# Antibody Fv design against a Paenibacillus DNA-binding protein

The target is a DNA-binding protein from Paenibacillus, possibly a single domain of it. The site centres on a helix near its C-terminus and the loop that follows.

Target sequence: MLSRNELPNNLTAKNIHDFTNIKLRTVYDLMNKSPERGGIPDVFKIGKPLYAPRESFLRWWDEQQEVGRLHKTS

Starting Fv: VH: QVQLQQSGPELVRPGASVKISCKASGYTFTDHIMNWVKQRPGQGLEWIGWIMPRYDVAKYNEKFKGKATLTVDKSSSTAFMQLSSLTSEDSAVYFCATRITADKEYWGQGTTVTVSS VL: DIVMTQAAFSNPVTLGTSASISCRSSKSLESLLFGDLLYWYLQRPGQSPQLLIYRASNRASGVPDRFSGSGSGTDFALRISRVEAEDVGVYYCGQSVELPLTFGTGTKLELK

The two are predicted to dock like this:
């Protein structure tokens, strides 16, 4: 498992999948979801791939470990 | 070996303030959220809030906003909770707690605060 | 806030028999990423709470296999097979599906 300091400065969906074990499809959904609805913040696009800044992602990930604001549809 | 060592018991008067410490060892302090929990007999456990030490960012249970202030000192790996304007309702045991992994959670030994007139 | 409901006392049990403690939440504890965010803790007399079960059904590190968690959504249970003297204490359920984090009021396990 990569340590937090071994992550690239800007994470692709695959980087996030590999770090978290969250299914790749769900990672893409989280990268496209607004932060207000629990999505990964500060996602940007250069060309086709989506990126999340490492510190934005890690802060979001720490919150998910303590509280699961993302609910299944009811 | 992970350990959370809290400061000793406090006997204080109403209207005063108290600051409780929680010194962490055995893990990377800045990688994990520190929670604070209040326990009174008959009321069980109440979540006060948490602090993210890396970012020095806290979130509070609305019930404790204005009562509790959470801070950290990264250089000493120590989390702090200050309780202000103490009343008898603040008499309780206070715990710090951190989750290192989903299956490993550690709690301090508790700090008893007694507010007496 | 999500209200977590527990009975204050379990039925007293004989050593070596099983006990069951229930917990009900006022709102579903199901999450997208981690299943049911329901946690069980034991607080022995004079001690800090100890995590027993995370995410409804998973034993925490070092917890004996006689502890098991079950349930989903809003209804959960902790089962203790072959109760031992060291199991005496207060059991709390807690949720982490939304802030503020909330706990049940605790269920005291007593021996006959």

Numbering is sequential along each chain, not Kabat-style. At the start, the heavy chain lies along the target's helix around R59 to E66, while the light chain meets W61, Q64 and the loop from V67 onward. All structures and rankings here are computed, and no change in binding has been measured in the lab. Each variant is built on and compared with the incumbent, the best design so far.

1. Light-chain F34L, in CDR-L1, ranks lower. F34 rests against target W61 and Q64, whereas the leucine variant cannot be placed reliably. Leucine is still hydrophobic, so the loss probably reflects the missing ring, whose broad face suits a tryptophan neighbour.

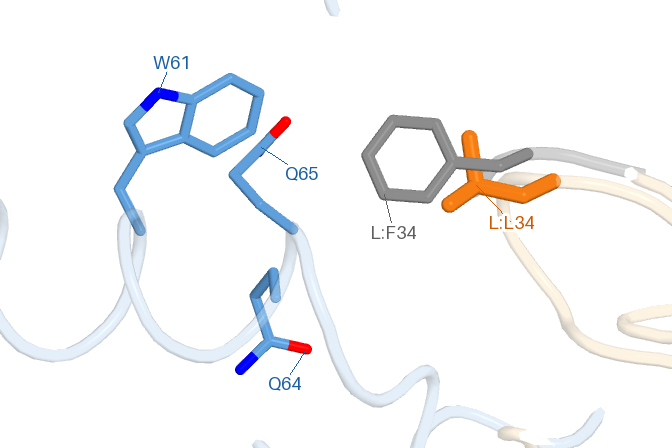
Light-chain F34L near target W61, Q64 and Q65, with the old side chain gray, the new one orange and target residues blue. Here and below, any dashes link polar atoms that lie close in one sampled model; the text goes by what most predictions agree on, which may be fewer bonds.

2. Light-chain L33V, also in CDR-L1, ranks far lower. The leucine nestles against target I22, Q64 and L70, and with valine the predicted complex becomes uncertain. The shorter side chain may be unable to reach this largely hydrophobic patch.

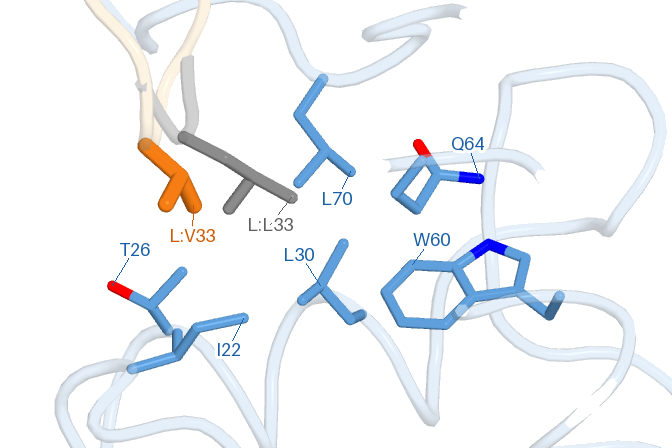
Light-chain L33V among target residues including I22, W60, Q64 and L70.

3. Heavy-chain I33M (CDR-H1) with light-chain S31P (CDR-L1) and V97K (CDR-L3) ranks far lower. In the incumbent, I33 lies against target E66, S31 skims the C-terminal loop and V97 meets H71. The variant yields no dependable arrangement. Proline could distort CDR-L1, and lysine adds charge near a basic stretch of target, but the effects cannot be separated.

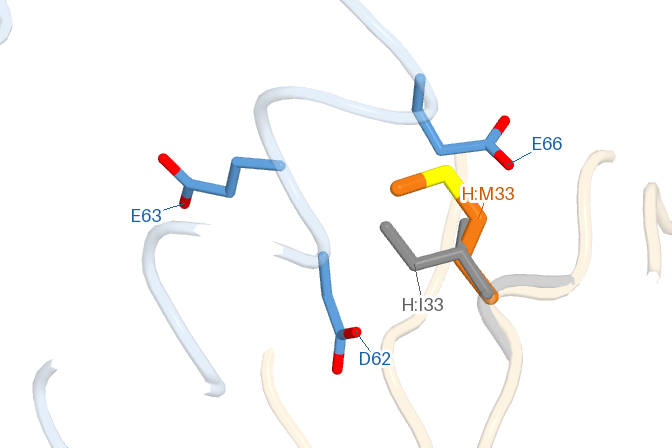
Heavy-chain I33M near target D62, E63 and E66, with the variant laid onto the incumbent's pose.

4. With light-chain L99S in CDR-L3, the design ranks lower. L99 makes a hydrophobic contact with target V67, and the serine variant has no trustworthy placement. A small polar side chain presumably leaves that valine poorly covered.

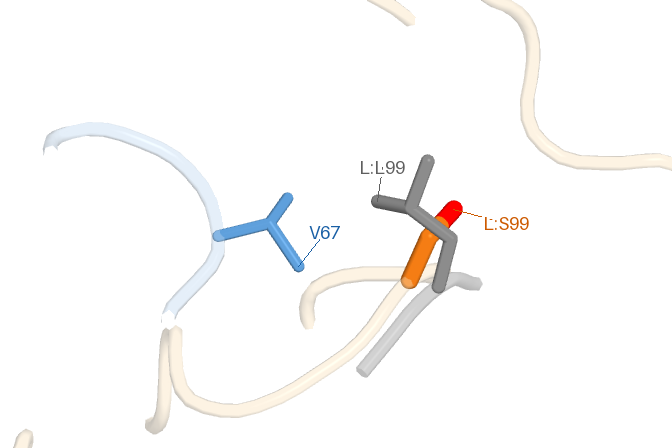
Light-chain L99S beside target V67.

5. Heavy-chain V57I, in CDR-H2, ranks about level, and the incumbent stays. Valine leans on target R59, while isoleucine only grazes it, and light-chain L33 loses touch with target L70. The extra carbon appears to add nothing useful.

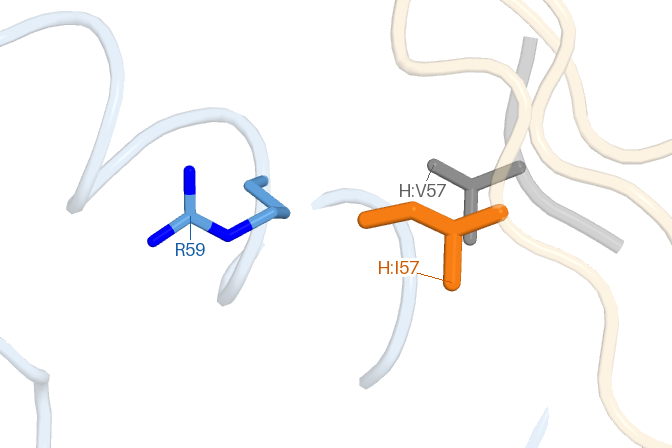
Heavy-chain V57I beside target R59.

6. Light-chain S96H, in CDR-L3, ranks higher and becomes the incumbent. The backbone hydrogen bond to target G68 survives, and histidine adds a hydrogen bond to the backbone of E66. Heavy-chain R99 gains a salt bridge with E66, and heavy-chain W50 and K59 settle against L70. K59 gives up its salt bridge with E63 but also escapes the like charge of R69, while light-chain L32 loses its backbone bond to L70. The longer polar side chain plausibly helps anchor the end of the helix.

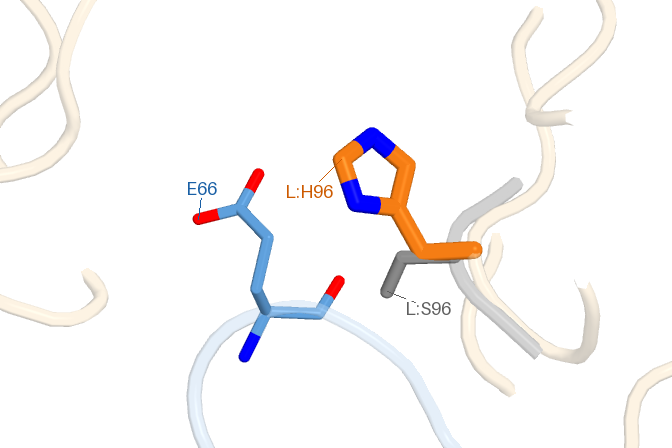
Light-chain S96H beside target E66.

7. Combining heavy-chain N35S (CDR-H1) with light-chain K27I (CDR-L1) and P100Q (CDR-L3) gives a variant that ranks far lower. Beforehand, N35 hydrogen-bonds to target E66, K27 bonds to the backbone of T73, and P100 brushes K72. None of the replacements holds a lasting contact. The pose moves, with CDR-H2 gaining contacts to D62 as heavy-chain W50 leaves E66 and L70. The lost polar anchors are a likely cause, though no swap is tested alone.

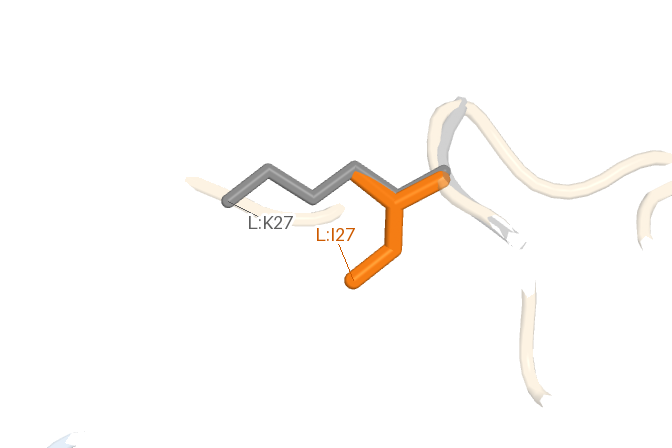
Light-chain K27I, with the old binder laid onto the new pose and no target residue close enough to draw.

8. Heavy-chain N35F with light-chain L32P (CDR-L1) and E98G (CDR-L3) ranks far lower, and the model finds no convincing complex. Phenylalanine cannot reproduce the hydrogen bond from N35 to target E66. Glycine removes the side chain of E98, a residue that lies against R69 and K72, pairs with the charge of R69 and bonds to the backbone of T73. L32 has only glancing contact with L30 and K33, but proline could bend its loop. Any of these could contribute.

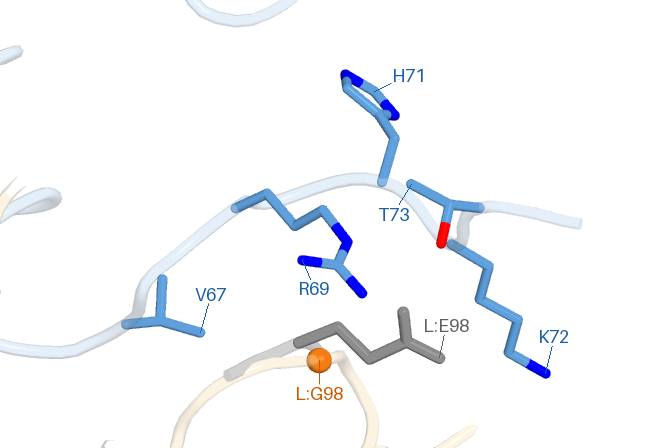
Light-chain E98G near target R69, H71, K72 and T73, with the variant laid onto the incumbent's pose.

9. The light-chain swaps L32Y, F34P and L99F together rank far lower. In the incumbent, L32 is at the fringe, F34 meets target W61, and L99 covers V67 and L70. The variant's docking is unresolved. Losing the ring at 34 echoes variant 1, although the added bulk at 32 or 99 may also matter.

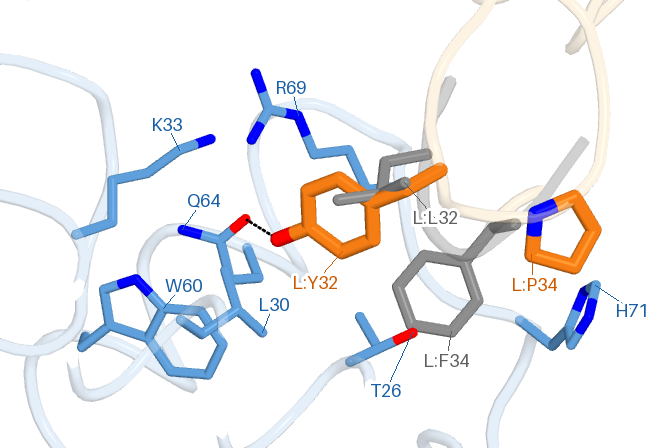
Light-chain L32Y and F34P, with target residues including L30, K33, W60 and Q64.

10. Heavy-chain D31N (CDR-H1) and Y55W (CDR-H2) with light-chain L32R rank higher, and all are carried forward. D31 hardly reaches target R4 and D62, whereas N31 rests on R4. Y55 lies on R59 and bonds to its backbone; W55 lies across L58 and R59 and hydrogen-bonds to E55. Light-chain R32 turns a faint contact into a potentially repulsive approach to K33. Heavy-chain R54 gains a salt bridge with E55 but nears the target's own R54. Tryptophan's wider coverage of the helix is a plausible benefit, though it is not isolated.

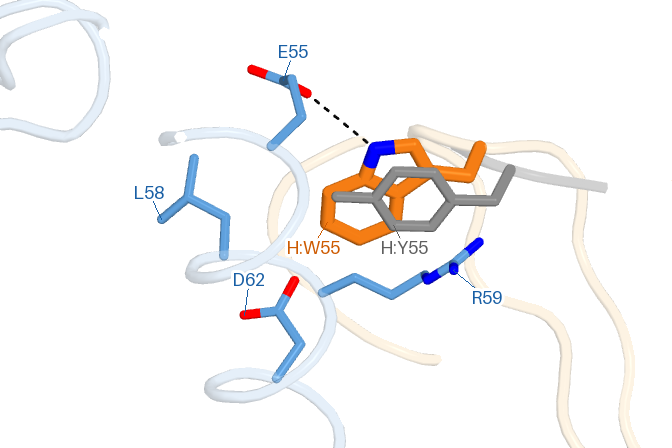
Heavy-chain Y55W near target E55, L58, R59 and D62.

11. Heavy-chain R99S, in CDR-H3, ranks far lower. Arginine bonds to the backbone of target Q65 and forms a salt bridge with E66, while serine scarcely reaches E66. Heavy-chain W50 and K59 slip from L70 back to E63, and light-chain V97 loses a backbone bond to G68. The arginine's length and charge seem to hold the surrounding interface in place.

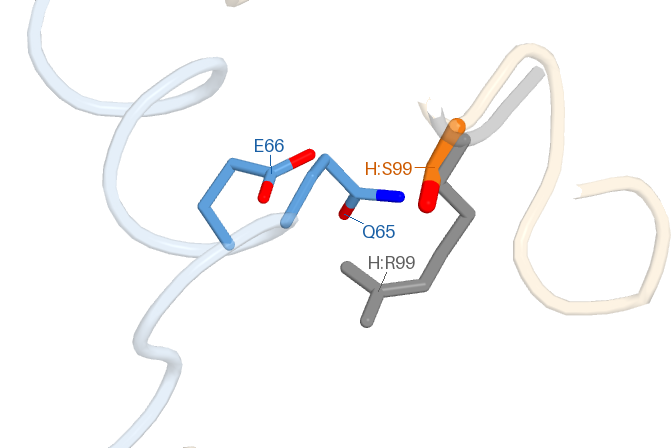
Heavy-chain R99S near target Q65 and E66.

12. With light-chain L101Q in CDR-L3, the design ranks far lower. Leucine's contact with target V67 gives way to a hydrogen bond with the backbone of E66. Light-chain H96 loses its own bond to that backbone, heavy-chain W55 its bond to E55, and heavy-chain K59 its contact with L70. New contacts with D29, W60 and D62 evidently do not compensate, suggesting that V67 needs a nonpolar partner.

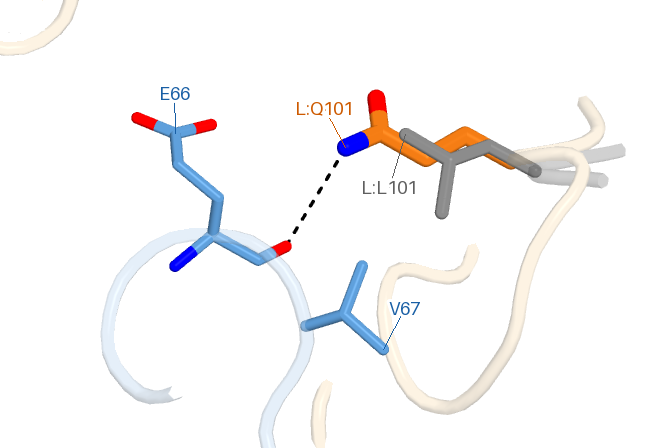
Light-chain L101Q near target E66 and V67.

13. Light-chain R32N leaves the ranking essentially unchanged, so arginine stays. Asparagine removes the like-charge approach to target K33 and makes only slight contact with it. That repulsion apparently costs little, and the gain in variant 10 probably does not depend on arginine specifically.

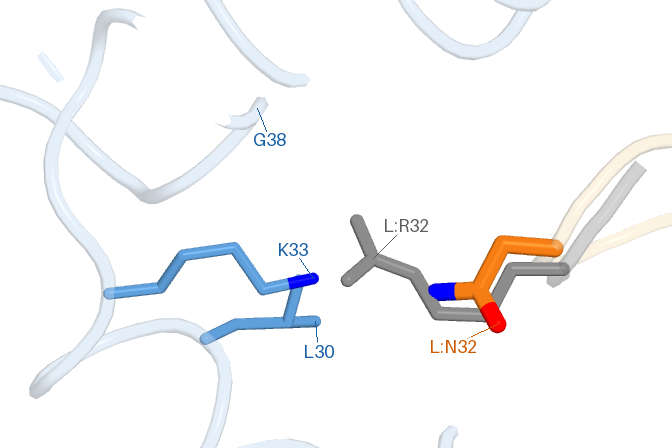
Light-chain R32N near target L30, K33 and G38.

14. Light-chain L101E ranks far lower. The leucine that covers target V67 becomes an acid, and no reliable complex emerges. As with glutamine, hydrophobic contact is probably missed, and a negative charge near E66 may add repulsion.

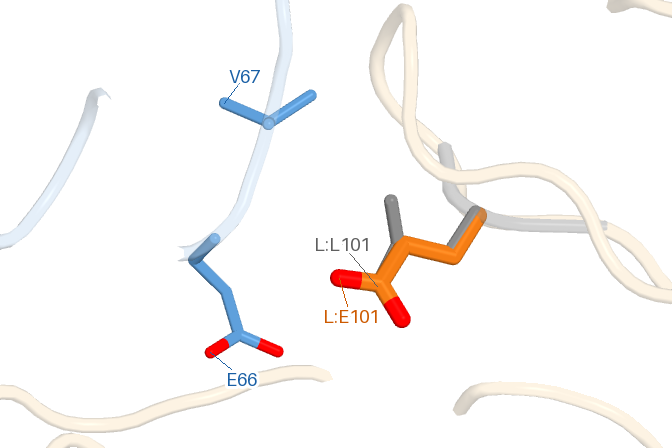
Light-chain L101E near target E66 and V67, with the variant laid onto the incumbent's pose.

15. Heavy-chain N35R ranks higher and becomes the incumbent. The hydrogen bond to target E66 becomes a salt bridge, alongside the one from heavy-chain R99. Light-chain R32 also gains a salt bridge with D29. Positive charge appears to suit E66, consistent with the poor showing of the multi-swap variants carrying serine or phenylalanine here.

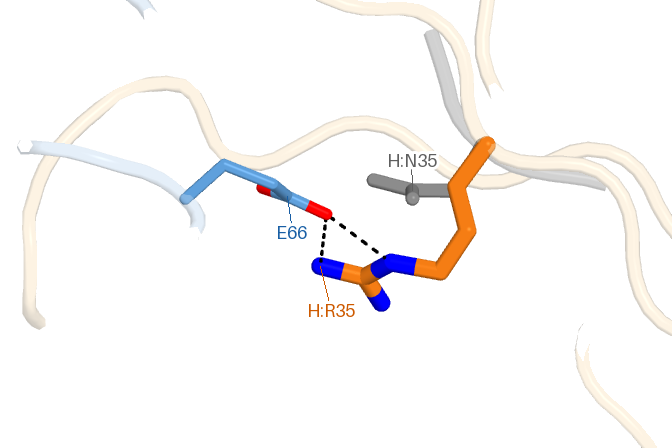
Heavy-chain N35R beside target E66.

Variant 15 is the best design overall, ranking far higher than the start, with a confidently predicted interface. It carries heavy-chain D31N, N35R and Y55W, and light-chain L32R and S96H.

Final Fv: VH: QVQLQQSGPELVRPGASVKISCKASGYTFTNHIMRWVKQRPGQGLEWIGWIMPRWDVAKYNEKFKGKATLTVDKSSSTAFMQLSSLTSEDSAVYFCATRITADKEYWGQGTTVTVSS VL: DIVMTQAAFSNPVTLGTSASISCRSSKSLESRLFGDLLYWYLQRPGQSPQLLIYRASNRASGVPDRFSGSGSGTDFALRISRVEAEDVGVYYCGQHVELPLTFGTGTKLELK

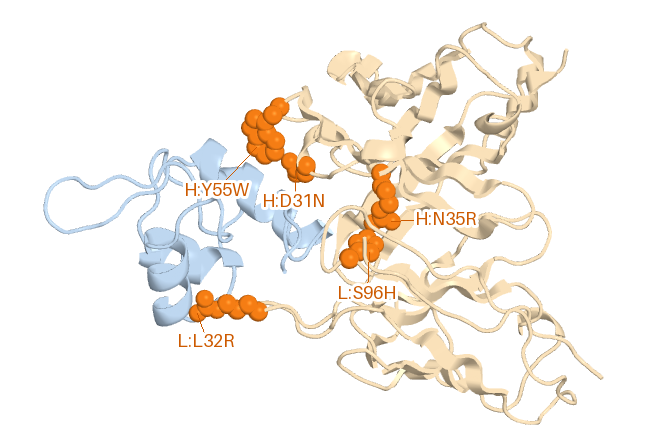
The whole final complex, with the target pale blue, the binder pale orange and side chains that differ from the start as orange spheres.

## What the target wants

The predictions favor a charged anchor beside a hydrophobic one. Target E66 is best met by arginines at heavy-chain 35 and 99, with light-chain H96 bonding to its backbone. Neighbouring V67 favors leucines at light-chain 99 and 101. CDR-L1 does best with a full-length leucine at 33, toward target I22 and Q64, and an aromatic ring at 34, against W61.

Heavy-chain W55 along target E55 to R59, and light-chain E98 facing R69, look useful but are only tested alongside other swaps. Light-chain 32 and heavy-chain 57 tolerate the single swaps tried.

For predicted binding, avoid polar or acidic replacements for the leucines on V67, smaller side chains at light-chain 33 and 34, and loss of the arginine at heavy-chain 99. Prolines in CDR-L1 are also suspect, though they appear only in combinations.